Student: What is the target?

Tutor: A PilZ domain-containing protein from Uliginosibacterium, possibly just one domain of it.

Student: Here is the target sequence: MLDASDKEPDCSMLTQRERERRAALRRRIDWPLLVTRTTGELLACHAVDVSEEGLRLRSAHAFAPGSLLRLRLQIPGQGECILRSRVCYQVLESDSILTGVRFEQVPPQWGDWLRMAQRC

And the starting nanobody: DVQLVESGGGLVQPGGSLRLSCAASGRRFSLLSMGWFRQAPGKEREFVVAIYRGGTTDDAVSLEGRFTISRDNAKNTVYLQINSLRPEDTAVYYCASSRIWGDEKLRYPEDYDYWGQGTLVTVSS

Folding the sequences together gives this model.
Amino acid sequence: MLDASDKEPDCSMLTQRERERRAALRRRIDWPLLVTRTTGELLACHAVDVSEEGLRLRSAHAFAPGSLLRLRLQIPGQGECILRSRVCYQVLESDSILTGVRFEQVPPQWGDWLRMAQRC
Amino acid sequence: DVQLVESGGGLVQPGGSLRLSCAASGRRFSLLSMGWFRQAPGKEREFVVAIYRGGTTDDAVSLEGRFTISRDNAKNTVYLQINSLRPEDTAVYYCASSRIWGDEKLRYPEDYDYWGQGTLVTVSS
Repeated sequence: MLDASDKEPDCSMLTQRERERRAALRRRIDWPLLVTRTTGELLACHAVDVSEEGLRLRSAHAFAPGSLLRLRLQIPGQGECILRSRVCYQVLESDSILTGVRFEQVPPQWGDWLRMAQRC
Repeated sequence: DVQLVESGGGLVQPGGSLRLSCAASGRRFSLLSMGWFRQAPGKEREFVVAIYRGGTTDDAVSLEGRFTISRDNAKNTVYLQINSLRPEDTAVYYCASSRIWGDEKLRYPEDYDYWGQGTLVTVSS
């Protein structure tokens, strides 16, 4: 008798250690976000989770892996933050595209801002 | 939501060539990354090649460039061209698709969401 109920969808190309590190550092949010493409076009969307090292955004538009994005993120209680980021991956969803980015640099106070925003 | 059907397998002579096709059903084919895997008798499923949404490709180094993937978004079809066939290329070849398009390569079966039933390639001795 075989047990066929054993598998959740494997949603990651990352090693087990990398998945654990990213999950432990991320916080769910719903913060307004403007993305500037290299063409100068501005795209309004939302950040859906965030960590000290990166965020995921949801949009109707695709961003090629390796692309550099300028993100204008609205942090509740703190105002707007400019983040220079590199696209790591996209996941196709039913009605949208989920884009994961890694920050290339963050302001020195970034961690404090994240902690403060959680208290709002 | 994606169904994949491979075709083009068969018996070939060593040194020959073969072209496999993978017909995809479902919406938004052009937004998917596609790959080919193979499984020889008694072995685990092995990565062959991938083509990502942006058109870049990735192939297993051990296959020495003998395997070329291409896609035709208008026909919802992915192809695998196999050249200089060797007896060790005998395997069931699987087409797979992934919703992921990333900076890391999609080389593991766990990276893929949908799979075809496979097509058998036999290289005679």

Where do they meet?

Tutor: Along the target strand from Val87 to Leu92 and its neighboring loops. The binder's CDR3 makes backbone hydrogen bonds from Arg99 to target Leu92, Trp101 to target Gln90, and Asp103 to target Cys88. In CDR1, Arg28 and Leu31 rest against target Leu92. Numbering runs sequentially along each chain, without an antibody scheme. Every structure and outcome here is a computational prediction, not an experimental measurement.

Student: Each mutant edits the binder and is compared with the best design so far, the parent sequence. What does Trp101 to Leu do?

Tutor: Predicted affinity is lower. In the parent sequence, this CDR3 tryptophan lies against target Ala64 and Pro65, whereas the mutant cannot be placed reliably. Leucine is also hydrophobic, but probably cannot replace the broad ring on that patch.

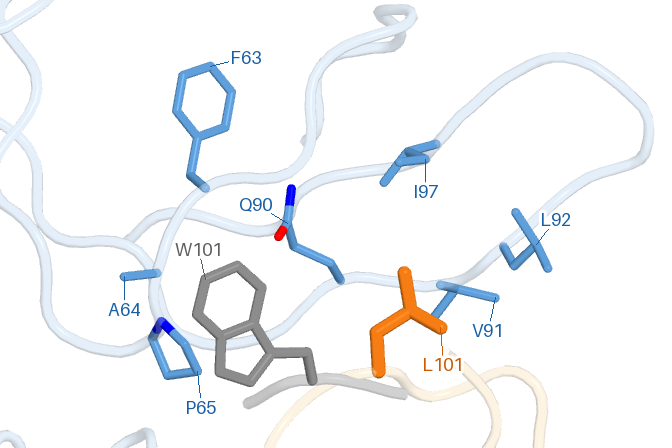
Trp101 to Leu near target Ala64, Pro65 and Gln90, with the old side chain gray, the new one orange and target residues blue. These views use one predicted model apiece and draw its polar contacts as dashes; the text counts only contacts that most of the models share.

Student: What about Asp103 to Phe with Leu106 to Asn, both in CDR3?

Tutor: The pair lowers predicted affinity, and the binding position becomes uncertain. Asp103 bonds to target Cys88 through its backbone, while Leu106 has no consistent target contact. Phenylalanine may fit poorly, or asparagine may unsettle the loop.

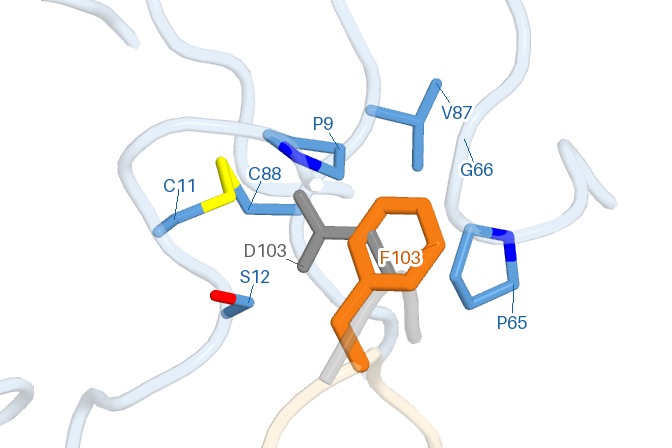
Asp103 to Phe near target Cys11, Pro65 and Cys88.

Student: And Arg28 to Gly with Asp103 to Ala?

Tutor: Predicted affinity is lower, with no dependable arrangement of the complex. Glycine removes a side chain that leans on target Leu92 and hydrogen-bonds to the backbone of target Glu93. That could be the cost, but the alanine could be too.

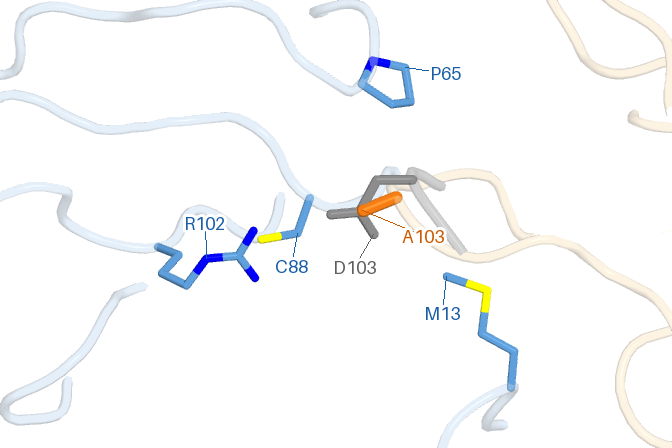
Asp103 to Ala near target Pro65 and Cys88, with the mutant overlaid on the parent's pose.

Student: How does Glu104 to Trp fare?

Tutor: Its predicted affinity is higher. This CDR3 glutamate only grazes target Met13 and Leu14, while tryptophan settles against target Ser12, Met13 and Tyr89. The large ring probably buries surface that a charged side chain leaves unused. This mutant becomes the parent sequence.

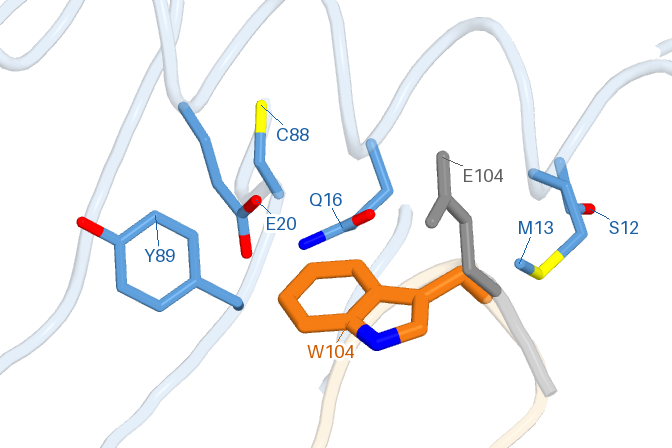
Glu104 to Trp near target Ser12, Met13 and Tyr89, with the old binder overlaid on the new pose.

Student: What happens with Ile100 to Tyr plus Asp103 to Leu?

Tutor: Predicted affinity comes out lower. In the parent sequence, Ile100 of CDR3 brushes target Gln90 and Val91, and Asp103 sits against target Cys88. The mutant's placement is too uncertain to read new contacts, and neither edit can be singled out.

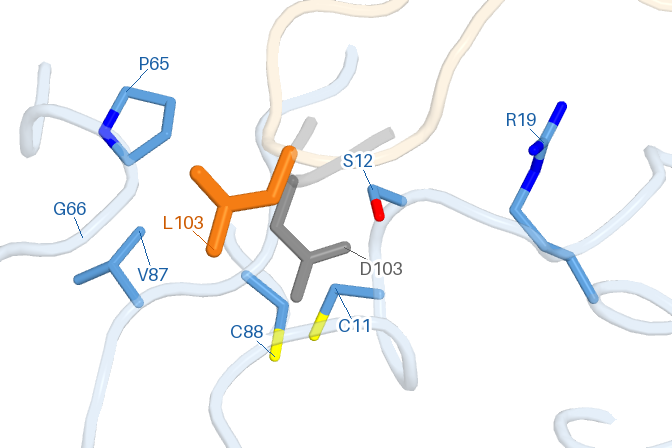
Asp103 to Leu near target Cys11, Ser12, Pro65 and Cys88.

Student: And Asp103 to Arg?

Tutor: It gives lower predicted affinity and no trustworthy pose. The backbone could in principle still bond to target Cys88, so the long, positive side chain may be hard to accommodate there.

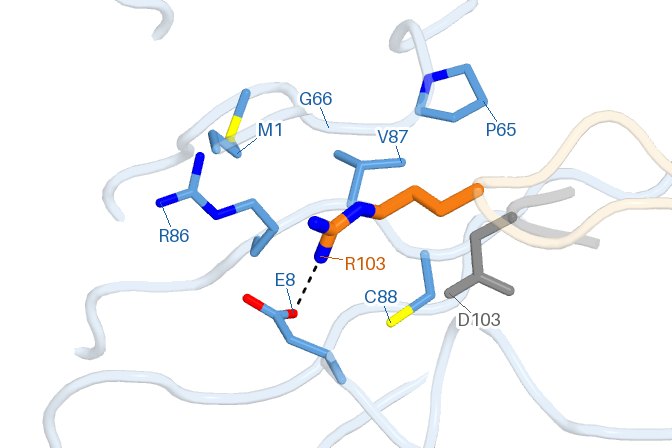
Asp103 to Arg near target Pro65, Arg86 and Cys88.

Student: What does Ile100 to Tyr do by itself?

Tutor: Predicted affinity is lower than the parent's. Tyrosine rests on target Tyr89 and Val91, a fuller contact than isoleucine makes, so the contacts do not explain the result.

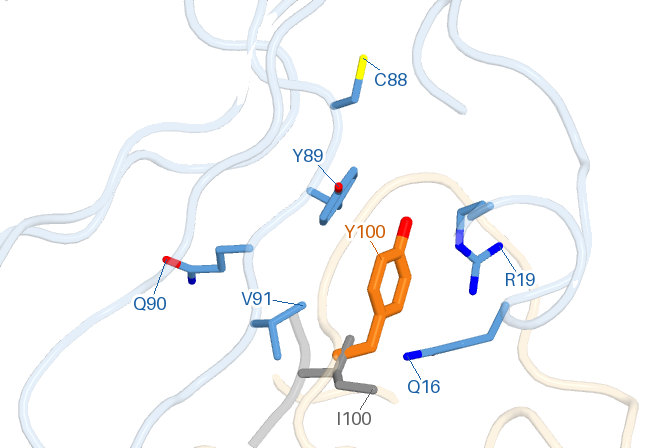
Ile100 to Tyr near target Tyr89, Gln90 and Val91.

Student: And Ile100 to Tyr with Gly102 to Ala?

Tutor: Now predicted affinity is much higher. Tyr100 again meets target Tyr89 and Val91. Gly102, also in CDR3, only skims target Pro65, Cys88 and Tyr89, whereas alanine nestles against Tyr89. The binder's Arg53 in CDR2 gains a hydrogen bond to target Gln90, and its Trp101 reaches target Phe63.

Alanine is the only difference from the previous mutant, so it makes the difference when tyrosine is present. Its methyl group may fill a gap and stiffen the loop. Both edits enter the parent sequence.

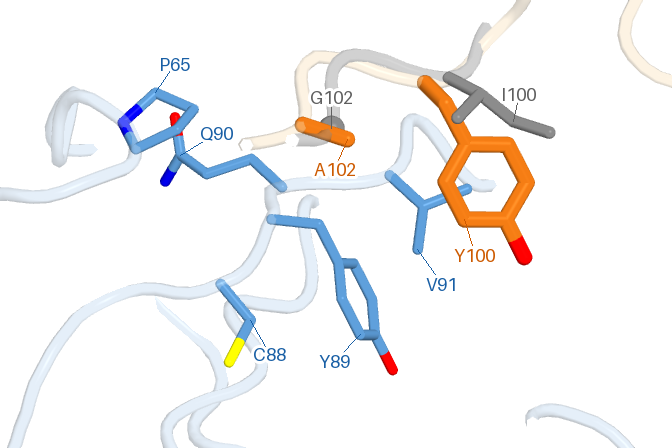
Ile100 to Tyr and Gly102 to Ala near target Pro65, Tyr89 and Val91.

Student: How about Arg53 to Asn with Arg99 to Val?

Tutor: Predicted affinity is far lower, and the docking is unresolved. In the parent sequence, Arg53 bonds to target Gln90. Arg99 lies along target Val91 and Leu92, bonds to the Leu92 backbone and forms a salt bridge with target Glu93. Both replacements are shorter and uncharged, so either could fall short.

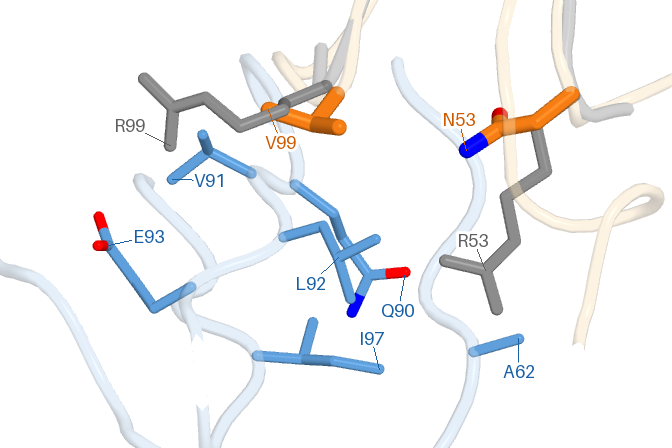
Arg53 to Asn and Arg99 to Val near target Gln90, Leu92 and Glu93, with the mutant overlaid on the parent's pose.

Student: What of Lys105 to Trp with Tyr108 to Asn?

Tutor: They leave predicted affinity much lower, without a clear binding position. These CDR3 residues make only glancing contact, Lys105 with target Ser12 and Tyr108 with target Asp10. That hardly explains the loss, though one or both may support the loop's shape.

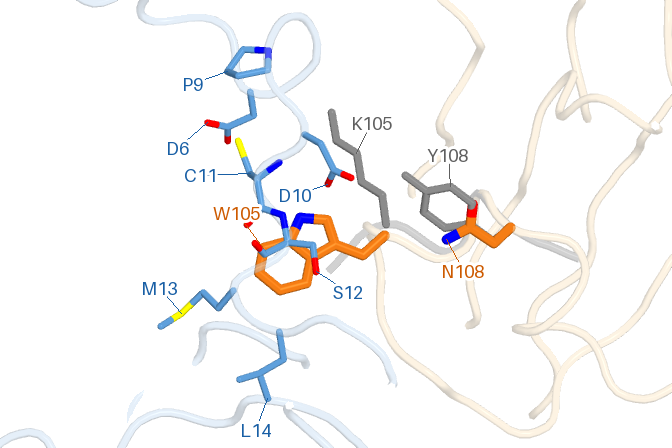
Lys105 to Trp and Tyr108 to Asn near target Asp10 and Ser12, with the mutant overlaid on the parent's pose.

Student: What if Trp104 goes back to Glu?

Tutor: The reversal makes predicted affinity much lower. In this parent sequence, tryptophan covers target Ser12, Arg19 and Tyr89, and with glutamate no convincing pose emerges. Despite the nearby arginine, this spot appears to favor a broad ring over a negative charge.

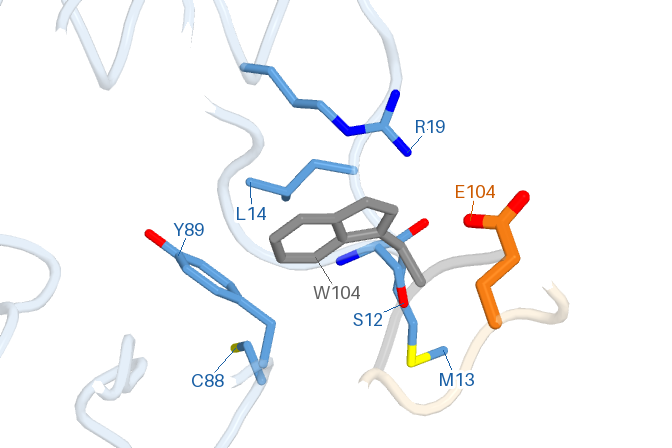
Trp104 to Glu near target Ser12, Arg19 and Tyr89.

Student: And Tyr100 to Val?

Tutor: Predicted affinity is far lower. Valine only just reaches target Tyr89, Gln90 and Val91. The binder's Trp104 picks up target Cys88, but its Arg53 loses the bond to target Gln90 and its Trp101 leaves target Phe63. With Ala102 present, tyrosine seems to help seat the wider interface.

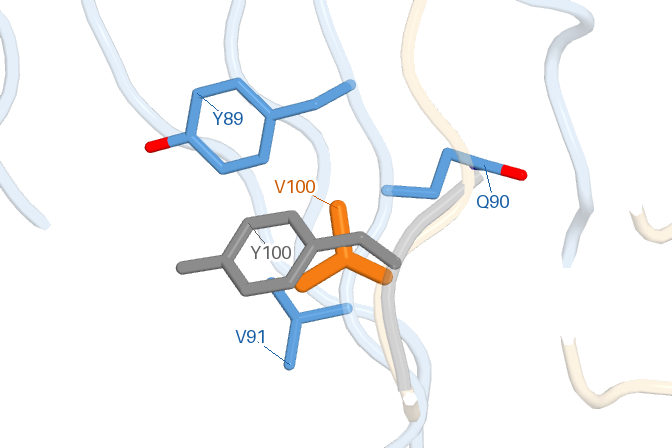
Tyr100 to Val near target Tyr89, Gln90 and Val91.

Student: What about Arg53 to Leu with Tyr100 to His?

Tutor: That mutant has much lower predicted affinity and cannot be positioned with confidence. Leucine's side chain cannot hydrogen-bond to target Gln90, and histidine offers target Tyr89 and Val91 a smaller, more polar ring. Either might be responsible.

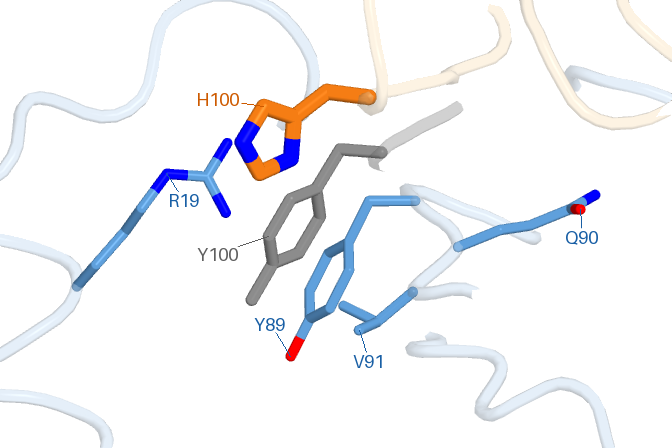
Tyr100 to His near target Tyr89, Gln90 and Val91.

Student: And Asp58 to Arg with Arg99 to Lys?

Tutor: Predicted affinity ends up far lower, and the pose is doubtful. Asp58 in CDR2 makes no lasting target contact. Lysine keeps the charge of Arg99 but lacks its flat, hydrogen-bonding head, which may matter beside target Leu92 and Glu93. The charge reversal at 58 could also contribute.

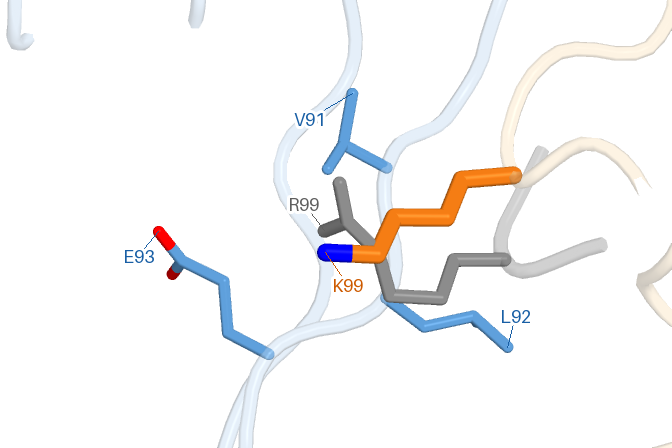
Arg99 to Lys near target Val91, Leu92 and Glu93.

Student: How do Ser33 to Thr and Asp103 to Leu fare?

Tutor: Together they give higher predicted affinity. Neither serine nor threonine at 33, in CDR1, touches the target consistently. Leu103 gives up the aspartate's salt bridge with target Arg102, keeps the backbone bond to target Cys88, and tucks against target Cys11, Ser12, Pro65 and Cys88. The binder's Arg27 in CDR1 also gains a hydrogen bond to the backbone of target Ser94, and its Arg53 meets target Ala62.

Leucine plausibly suits this largely nonpolar patch, though threonine may help indirectly. The earlier Leu103 mutant lacked both Ala102 and Thr33, so context seems to matter. Both edits join the parent sequence.

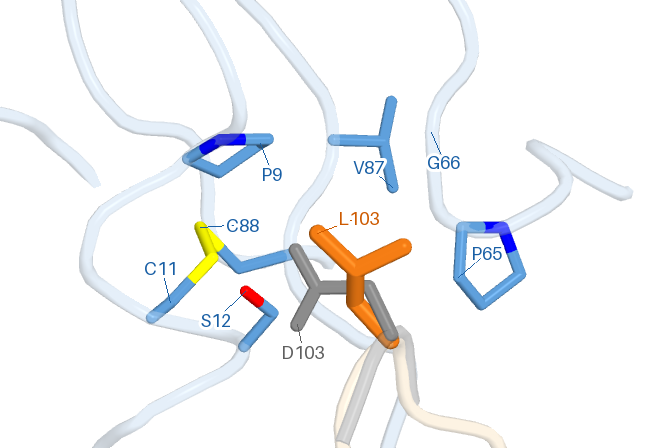
Asp103 to Leu near target Cys11, Ser12, Pro65 and Cys88.

Student: What does Arg28 to Tyr do?

Tutor: Predicted affinity is about unchanged. Tyrosine still touches target Leu92, and trades the bond to the backbone of target Glu93 for packing and a hydrogen bond with target Asp95. Meanwhile, the binder's Arg27 lets go of target Ser94, and its Leu31 of target Leu92. Gains and losses seem to cancel, and the parent sequence keeps Arg28.

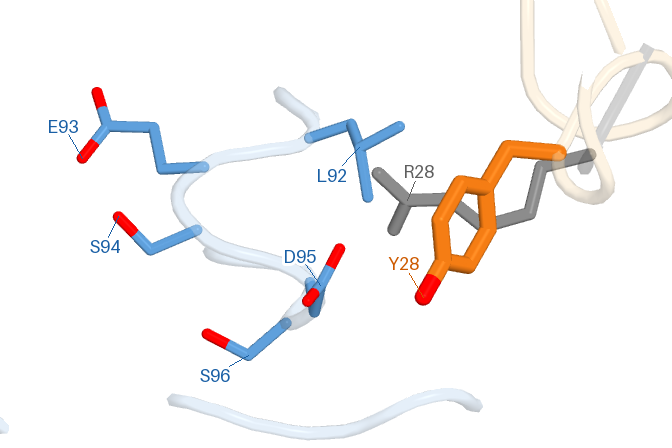
Arg28 to Tyr near target Leu92, Glu93 and Asp95.

Student: And Arg99 to Leu with Asp111 to Trp?

Tutor: Predicted affinity is much lower. Leu99 keeps its packing and backbone pairing with target Leu92, but loses target Val91 and arginine's additional bond to the Leu92 backbone. In CDR3, Trp111 reaches target Arg19, where aspartate had no regular contact. The binder's Arg27, Arg53 and Trp101 lose target Ser94, Ala62 and Phe63, respectively. Either edit might shift the binder.

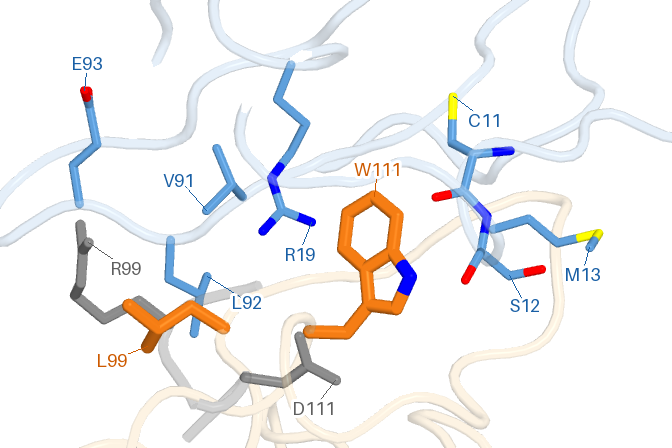
Arg99 to Leu and Asp111 to Trp near target Arg19, Val91 and Leu92.

Student: Which design is best overall?

Tutor: The one carrying Ser33 to Thr, Ile100 to Tyr, Gly102 to Ala, Asp103 to Leu and Glu104 to Trp. Its predicted affinity is much higher than the starting design's, though confidence in the modelled interface is moderate.

Its sequence is: DVQLVESGGGLVQPGGSLRLSCAASGRRFSLLTMGWFRQAPGKEREFVVAIYRGGTTDDAVSLEGRFTISRDNAKNTVYLQINSLRPEDTAVYYCASSRYWALWKLRYPEDYDYWGQGTLVTVSS

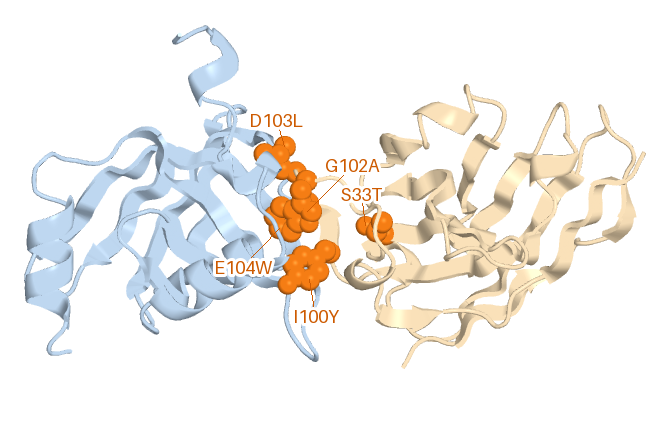
The final complex, with the target pale blue, the binder pale orange and side chains that differ from the start as orange spheres.

Student: What does this target want from a binder?

Tutor: The predictions favor a CDR3 that pairs its backbone with target Cys88, Gln90 and Leu92, flanked by well-fitted hydrophobic side chains. On the binder, that means Trp101 over target Phe63, Ala64 and Pro65, Tyr100 together with a small Ala102 against target Tyr89, and Trp104 across target Ser12, Arg19 and Tyr89. Leu103 is favored beside target Cys88 in this setting, with Thr33 present.

They also favor keeping the binder's Arg99 and Arg53 for packing and hydrogen bonds, although these were only replaced alongside other edits. Position 28 accepts arginine or tyrosine. They disfavor leucine at 101, arginine at 103, glutamate at 104, and, at 100, valine or a tyrosine without Ala102.